User: A tryptophan on a loop of glutamine-hydrolyzing GMP synthase stands out at the site where an 85-residue minibinder sits.

The target sequence is MTVIIIDNGSQYTHLIKRNCRDLDFYAEVLNNKTATLADIENVRKKDNTKGIESVILSGGPSSVYSGNNGIAEELTHAVFDGKLDIPLLGICFGHQLIAHALGGKVEKGKSAEYGIAKIAIDEPDVLFKGVPHEINAWVSHFDEVKKMPDGFVSLAHSATCAHEAMQHKTKKIFGVQFHPEVWHTENGERILENFLRV

The starting binder is SRRDRLSEEEREEEEMIMVQVPSDDMKDFIERVEEKGSVSPEDRKFLEKMIKAAEELQAQAVPGSLPKIEELAEELRSLLRRLGQ

Co-folded model of the target and the binder:
């Protein structure tokens, strides 16, 4: 059971890997700017297991409008187009990148979020199965998804951010604006487990 | 919970990572304010949010990470004091 983590330069990338390990998932970290689809195929062959179970896109300091979103954008299109039949989760920057790549809109929010925010769960399935309908979560972002791509539904919100989580109606494509990978996010491990077991 | 399953050392490590720079995009914000040499009204509101968040973390912090969180809070207050006029 192998998870590919695409590192977009997050200070939290190894915490994603640690969370996967704690849930009995092996995770391979690939650099967004240097990795290729061939590198992903090599991970699948090397492990000689059930193959790649899912992909997680990390947070990072970049804007989705930087002009080079690397392999993360390529993977988003490949999963959306059905060329790769694997679940996809974007965290923070990765959430915004999925929205941007698929025709949504990312903008600076009215009020940037930093610290512990109260997240209200609007749609508990699939990511929030077994999670209370309100949690405190670690948030740290200026930009937010203003308009989700067509075919997505909003799963959660905060007082200042309308789309703290999203998923595609029929494809296994998910995003969260908050950080489930840090222990300061209530039920973060449950949310990650729910994704890893879709 | 994962918090309870982590050792105190692991919780401290993760909290230290969290506060070394507030976030991936917050580092750029601090650098831009420093380079600009001034604090706009919008910058002030965000710095005040960051200071409040650091203070809330102090109340919940693992003891080993407390000095680093206090350092972050004071750096932000100092930035606001130096450049917020």
């Amino acid at each position: 059971m192998t998870v590919i983590i695409i590192d977009n330069g997050s200070q939290y990338t190894h915490l994603i890997k640690r969370n996967c390990r704690d849930l009995d998932f092996y995770a391979e970290v690939l650099n967004n700017k240097t990795a290729t689809l061939a590198d992903i195929e090599n991970v699948r062959k090397k492990d000689n297991t059930k193959g790649i179970e899912s992909v997680i896109l990390s947070g990072g300091p970049s804007s989705v409008y930087s002009g080079n979103n690397g392999i993360a954008e390529e993977l988003t299109h490949a999963v959306f187009d059905g060329k790769l039949d694997i679940p996809l989760l974007g965290i923070c920057f990765g959430h915004q990148l999925i929205a941007h790549a698929l025709g949504g809109k990312v903008e600076k929010g009215k009020s940037a979020e930093y610290g512990i925010a109260k997240i209200a769960i609007d749609e508990p399935d699939v990511l929030f199965k077994g999670v209370p309908h309100e949690i405190n979560a670690w948030v740290s972002h200026f930009d937010e998804v203003k308009k989700m791509p067509d075919g997505f539904v909003s799963l959660a919100h905060s007082a200042t951010c309308a789309h703290e989580a999203m998923q595609h109606k029929t494809k296994k494509i998910f995003g969260v604006q908050f950080h489930p990978e840090v222990w300061h996010t209530e039920n973060g491990e449950r949310i990650l487990e729910n994704f890893l077991r879709v | 919970s994962r918090r309870d399953r982590l050792s105190e050392e692991e919780r401290e490590e993760e909290e230290m990572i969290m506060v070394q720079v507030p976030s991936d995009d917050m580092k750029d914000f601090i650098e831009r304010v420093e380079e600009k040499g001034s604090v706009s009204p919008e910058d002030r509101k965000f710095l005040e949010k960051m200071i409040k968040a650091a203070e809330e973390l102090q109340a919940q912090a693992v003891p080993g990470s407390l000095p680093k969180i206090e350092e972050l809070a004071e750096e932000l207050r100092s930035l606001l004091r130096r450049l917020g006029q």

What does the interface look like?

Reply: The binder's opening loop and first helix surround that residue, the target's Trp183, while its second helix lies against the target's Tyr114, Trp138 and Phe142. All structures and effects on binding here come from a computer model's assessment of the interface, not from measurements.

User: Each trial alters the current lead, initially the starting binder. Take glutamate 14 to alanine with methionine 18 to phenylalanine. Glu14 touches the target's Leu15 and Trp183 and pairs with its Arg18; Met18 nestles among the target's Tyr12, Trp138, Val182 and His184. Is the predicted complex more or less stable?

Reply: Far less stable, and the model finds no reliable placement. Removing a salt bridge and stiffening a central side chain could both contribute.

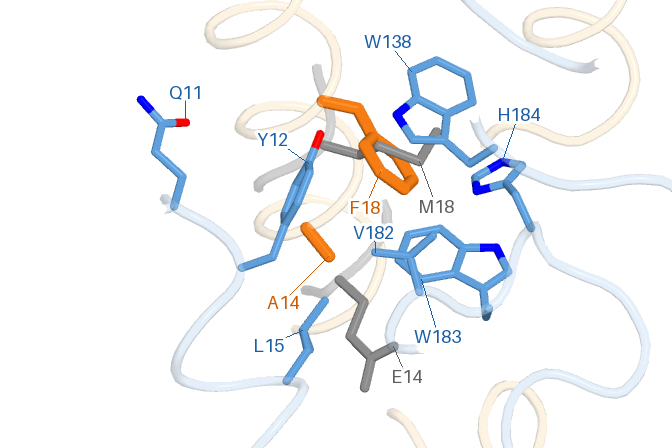
Glutamate 14 to alanine and methionine 18 to phenylalanine near the target's Tyr12, Trp138 and Trp183, with old side chains gray, new ones orange and target residues blue. These views use one predicted model apiece and draw its polar contacts as dashes; the description keeps to bonds found in a majority of the models.

User: True or false: glutamate 14 to aspartate, with glutamate 42 to aspartate, strengthens predicted binding. Glu42, in the second helix, only grazes the target's Lys108.

Reply: False; predicted binding weakens, and the placement is uncertain. Aspartate keeps the charge but may be too short at 14 to reach the target's Arg18, though neither change is isolated.

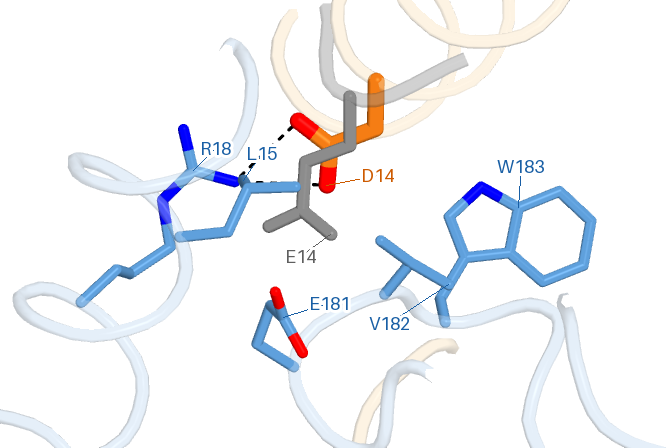
Glutamate 14 to aspartate near the target's Leu15, Arg18 and Trp183.

User: Glu10, in the first helix, brushes the target's Arg18 and Arg21. Does glutamate 10 to glutamine leave predicted affinity intact?

Reply: No, predicted affinity drops. Gln10 makes no lasting contact, and the binder's Arg2 loses the target's Asp22 and Glu189. A negative charge near two arginines probably helps even without close contact.

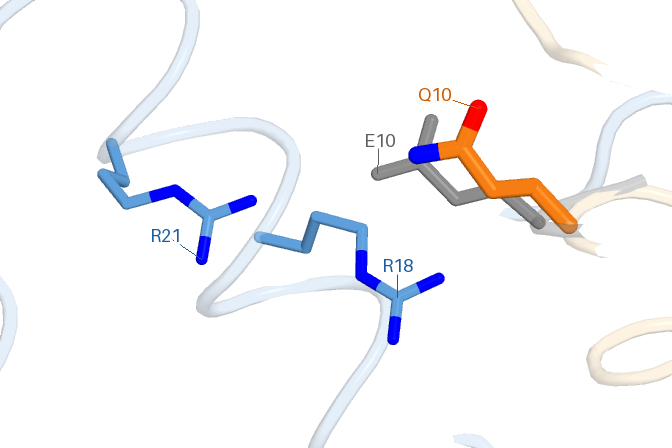
Glutamate 10 to glutamine near the target's Arg18 and Arg21.

User: In the same helix, Val21 has no consistent contact and Pro22 just reaches the target's Gln11. Does valine 21 to arginine with proline 22 to isoleucine bring stronger predicted binding?

Reply: Yes, far stronger in the model, and this becomes the current lead. The binder's Arg21 touches the target's Gln11 and hydrogen-bonds to its Ser140, while Ile22 and Asp25 meet the target's Tyr114, and Ile22 also its Trp138. Replacing proline plausibly steadies the helix and offers those rings a nonpolar partner, but the changes share the credit.

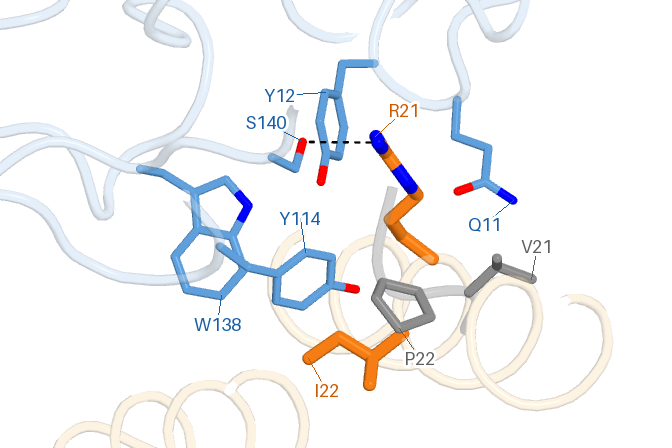
Valine 21 to arginine and proline 22 to isoleucine near the target's Gln11, Tyr114, Trp138 and Ser140.

User: Arg5, in the opening loop, skims the target's Glu189. With arginine 5 to histidine, is the binder predicted to hold more tightly or more loosely?

Reply: Neither; predicted binding is about the same, so the lead stays. His5 has no regular partner, and the original contact seems too marginal to matter here.

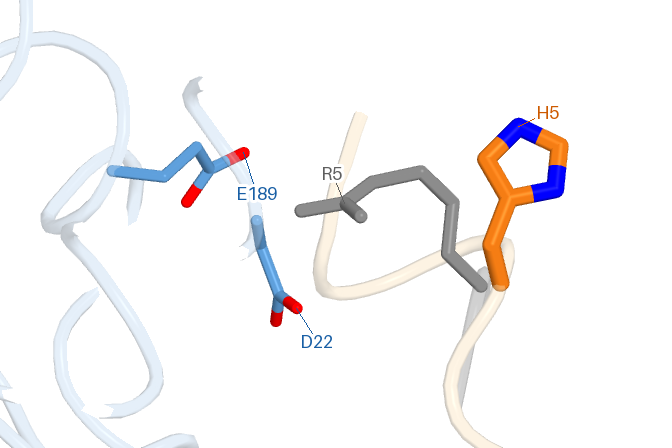
Arginine 5 to histidine near the target's Asp22 and Glu189.

User: Glu15 rests on the target's Trp183, and Ala53, in the second helix, on its Tyr114. With glutamate 15 to isoleucine and alanine 53 to proline, is the modelled complex more or less stable?

Reply: Much less stable. Ile15 still meets Trp183, and Pro53 touches the target's Tyr114, Gly115 and Trp138, but the binder's Ile22 loses Trp138. Proline cannot donate a backbone hydrogen bond and may distort the helix, although Ile15 could also contribute.

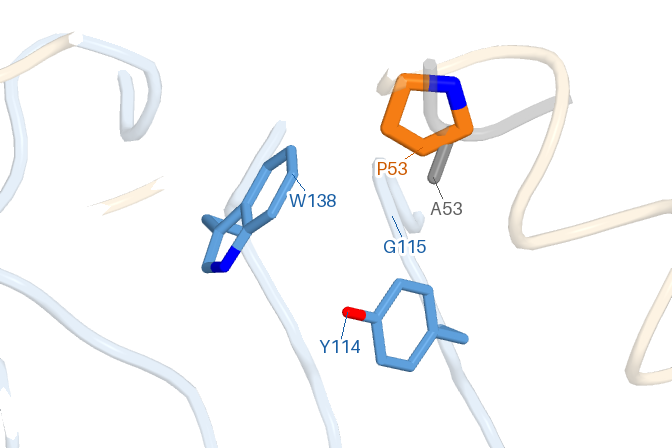
Alanine 53 to proline near the target's Tyr114, Gly115 and Trp138.

User: True or false: arginine 3 to methionine with alanine 53 to glutamine strengthens predicted binding. Arg3 lies against the target's Trp183, and Ala53 against its Tyr114.

Reply: False; predicted binding is far weaker, with no dependable arrangement to inspect. Glutamine may crowd a spot that suits alanine, and methionine loses any attraction between arginine's charge and the ring.

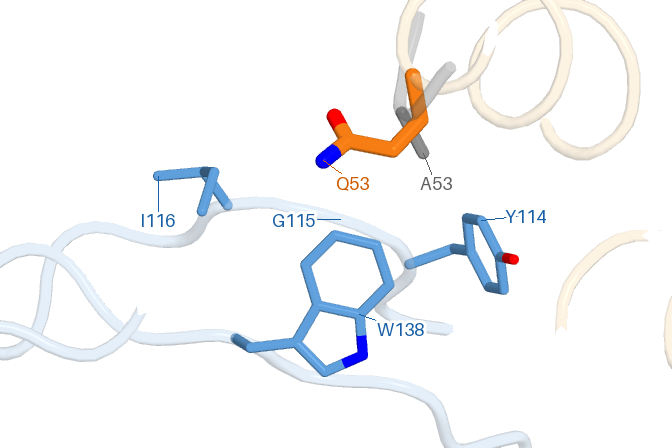
Alanine 53 to glutamine near the target's Tyr114, Ile116 and Trp138.

User: Does glutamine 20 to tyrosine with alanine 53 to phenylalanine leave predicted affinity intact? Gln20 grazes the target's Gln11, and Ala53 touches its Tyr114.

Reply: No, predicted affinity falls. Tyr20 remains peripheral. Phe53 trades the target's Tyr114 for its Gly115, Ile116, Trp138 and His184, while the binder's Met18 loses the target's Val182 and His184. The bulky ring may displace neighbouring packing, though it is not tested alone.

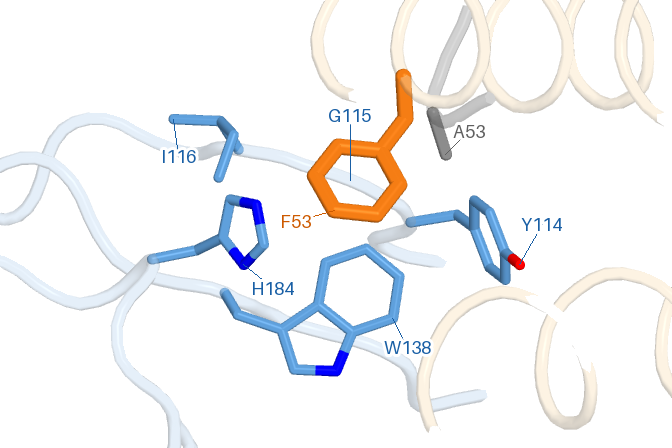
Alanine 53 to phenylalanine near the target's Tyr114, Ile116, Trp138 and His184.

User: Met18 occupies the pocket by the target's Tyr12 and Trp138, and Met50 leans on its Tyr114. Does methionine 18 to phenylalanine with methionine 50 to glycine give stronger predicted binding?

Reply: No, predicted binding weakens. Phe18 keeps methionine's partners, but Gly50 hardly reaches Tyr114, and the binder's Leu6 and Glu14 lose the target's Trp183. Glycine removes packing and may loosen the helix; phenylalanine's share is unclear.

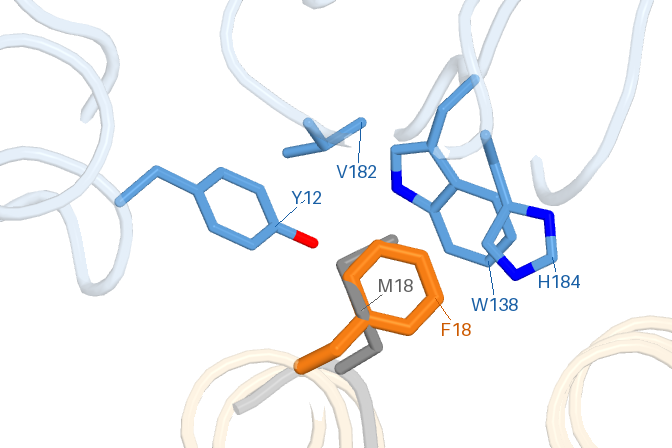
Methionine 18 to phenylalanine among the target's Tyr12, Trp138, Val182 and His184.

User: Glu13 forms a salt bridge with the target's Arg18, and Phe46 touches its Ala112, Tyr114 and Phe142. With glutamate 13 to isoleucine and phenylalanine 46 to methionine, is the predicted hold tighter or looser?

Reply: Looser. Ile13 cannot form the bridge, although the binder's Glu10 now pairs with Arg18, and Met46 loses Ala112. Either the missing charge or the missing aromatic ring could be responsible.

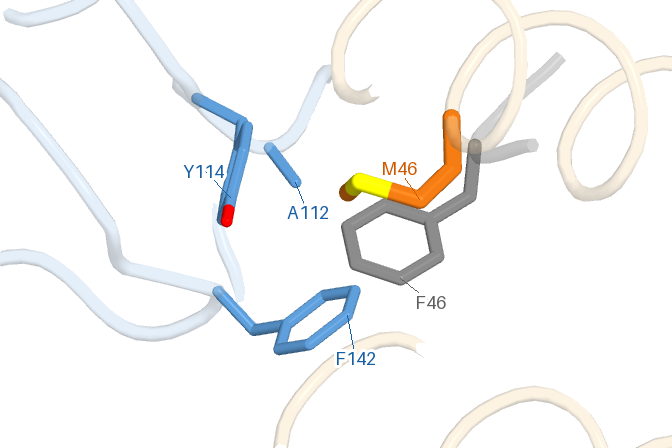
Phenylalanine 46 to methionine near the target's Ala112, Tyr114 and Phe142.

User: Arg3 touches the target's Trp183, while Glu56, in the second helix, contacts its Ile116 and hydrogen-bonds to that residue's backbone. Do arginine 3 to tyrosine and glutamate 56 to leucine make the predicted complex more or less stable?

Reply: More stable, and both carry forward into the current lead. Tyr3 stays on Trp183. Leu56 gives up the hydrogen bond but spans the target's Ile116, Trp138 and His184, and the binder's Arg5 gains a salt bridge to the target's Glu189. Leucine probably suits that largely nonpolar patch, though tyrosine may help too.

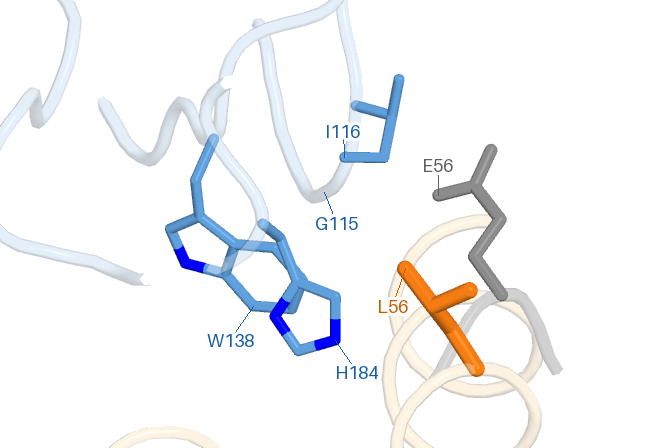
Glutamate 56 to leucine near the target's Ile116, Trp138 and His184.

User: The binder's Arg21 touches the target's Gln11 and Tyr12 and hydrogen-bonds to its Ser140. True or false: arginine 21 to alanine strengthens predicted binding.

Reply: True, predicted binding improves, making this the current lead. Ala21 keeps Gln11 and Tyr12, and the binder's Ile22 regains the target's Trp138. A small, helix-friendly residue may let the surfaces settle together. This hints that the earlier paired gain owes more to Ile22 than to arginine.

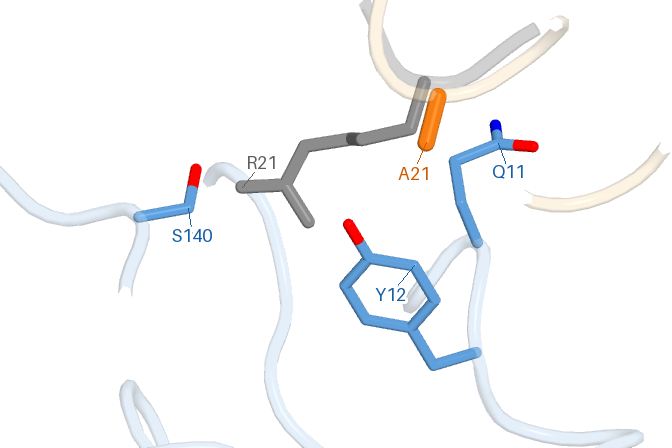
Arginine 21 to alanine near the target's Gln11, Tyr12 and Ser140.

User: In this lead, Leu56 sits against the target's Ile116 and His184. Does leucine 56 to glutamine leave predicted affinity intact?

Reply: No, predicted affinity declines. Gln56 keeps Ile116 but loses His184. Because this change comes alone, it supports the inference that the patch prefers a nonpolar side chain.

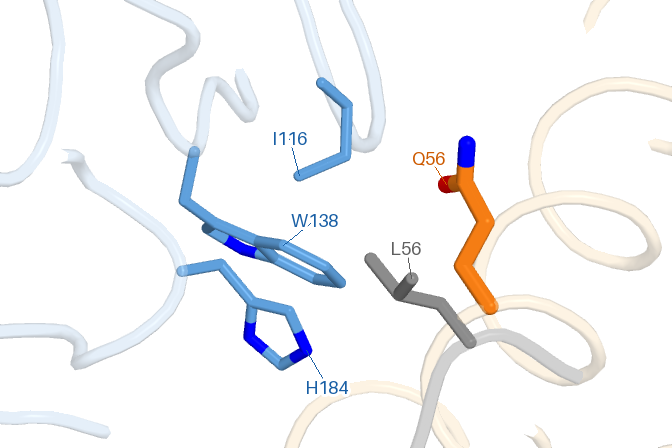
Leucine 56 to glutamine near the target's Ile116, Trp138 and His184.

User: Ser78, in the third helix, has no persistent target contact. Does serine 78 to alanine bring stronger predicted binding?

Reply: No; predicted binding roughly matches the lead, which stays. Ala78 also lies away from the target, presumably explaining the indifference.

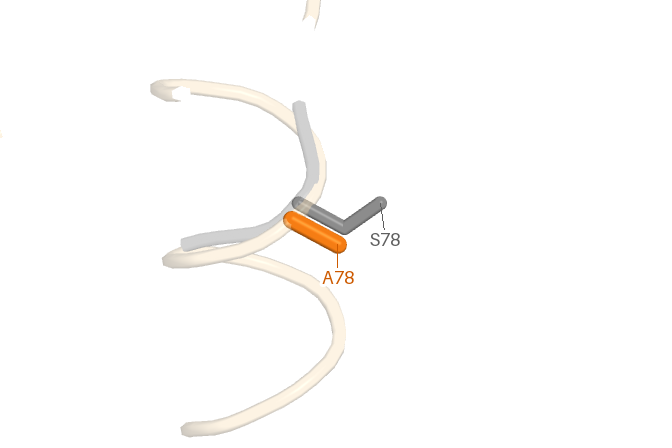
Serine 78 to alanine, with no target residue close enough to draw.

User: Gln60, in the second helix, has no regular target partner. With glutamine 60 to glutamate, is predicted binding tighter or looser?

Reply: Neither, so the change is not kept. Glu60 finds no partner either, leaving its charge little to act on.

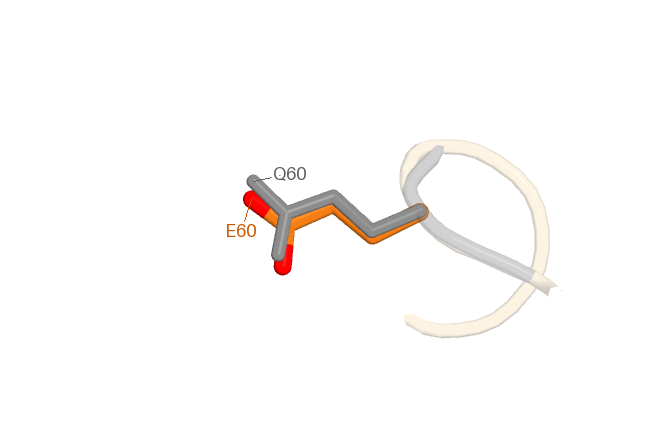
Glutamine 60 to glutamate, with no target residue near enough to show.

User: Glu15 touches the target's Trp183, and Gln60 remains unpartnered. With glutamate 15 to glutamine and glutamine 60 to glutamate together, is the modelled complex more or less stable?

Reply: About equally stable, and the lead stands. Gln15 keeps Trp183, suggesting that charge is dispensable there. Glu60 now hydrogen-bonds to the target's Trp183 and His184, yet these contacts bring no net predicted gain.

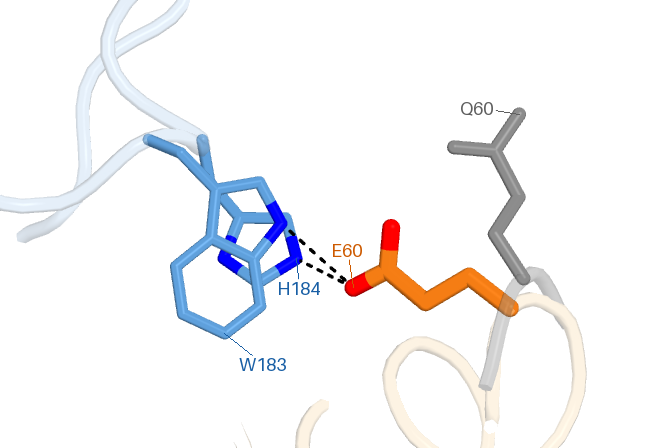
Glutamine 60 to glutamate near the target's Trp183 and His184.

User: Which design comes out best, and what does this target want?

Reply: The best carries Tyr3, Ala21, Ile22 and Leu56. It is predicted to bind far better than the start, with a confidently modelled interface.

Its sequence is SRYDRLSEEEREEEEMIMVQAISDDMKDFIERVEEKGSVSPEDRKFLEKMIKAAELLQAQAVPGSLPKIEELAEELRSLLRRLGQ

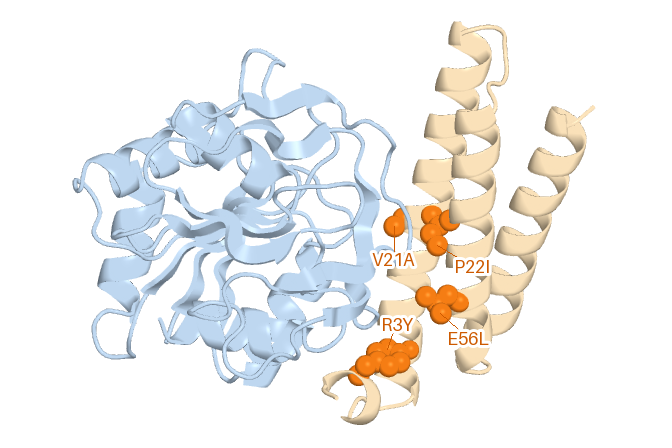
The whole final complex, with the target pale blue, the binder pale orange and side chains that differ from the start as orange spheres.

The predictions favor nonpolar packing around the target's aromatic residues. The binder's Met18, Ile22 and Ala53 meet the target's Trp138; its Phe46, Met50 and Ala53 cover the target's Tyr114; and its Tyr3, Glu14 and Glu15 flank the target's Trp183. Single changes give the clearest preferences: alanine over arginine at 21, leucine over glutamine at 56, and glutamate over glutamine at 10.

They also favor complementary charges, with binder glutamates at 10, 13 and 14 facing the target's Arg18 and Arg21, and the binder's Arg2 reaching the target's Asp22. Paired changes suggest, less firmly, avoiding shorter side chains at 14, proline or bulk at 53, glycine at 50 and the loss of the ring at 46. The substitutions tried at 5, 60 and 78 make little predicted difference.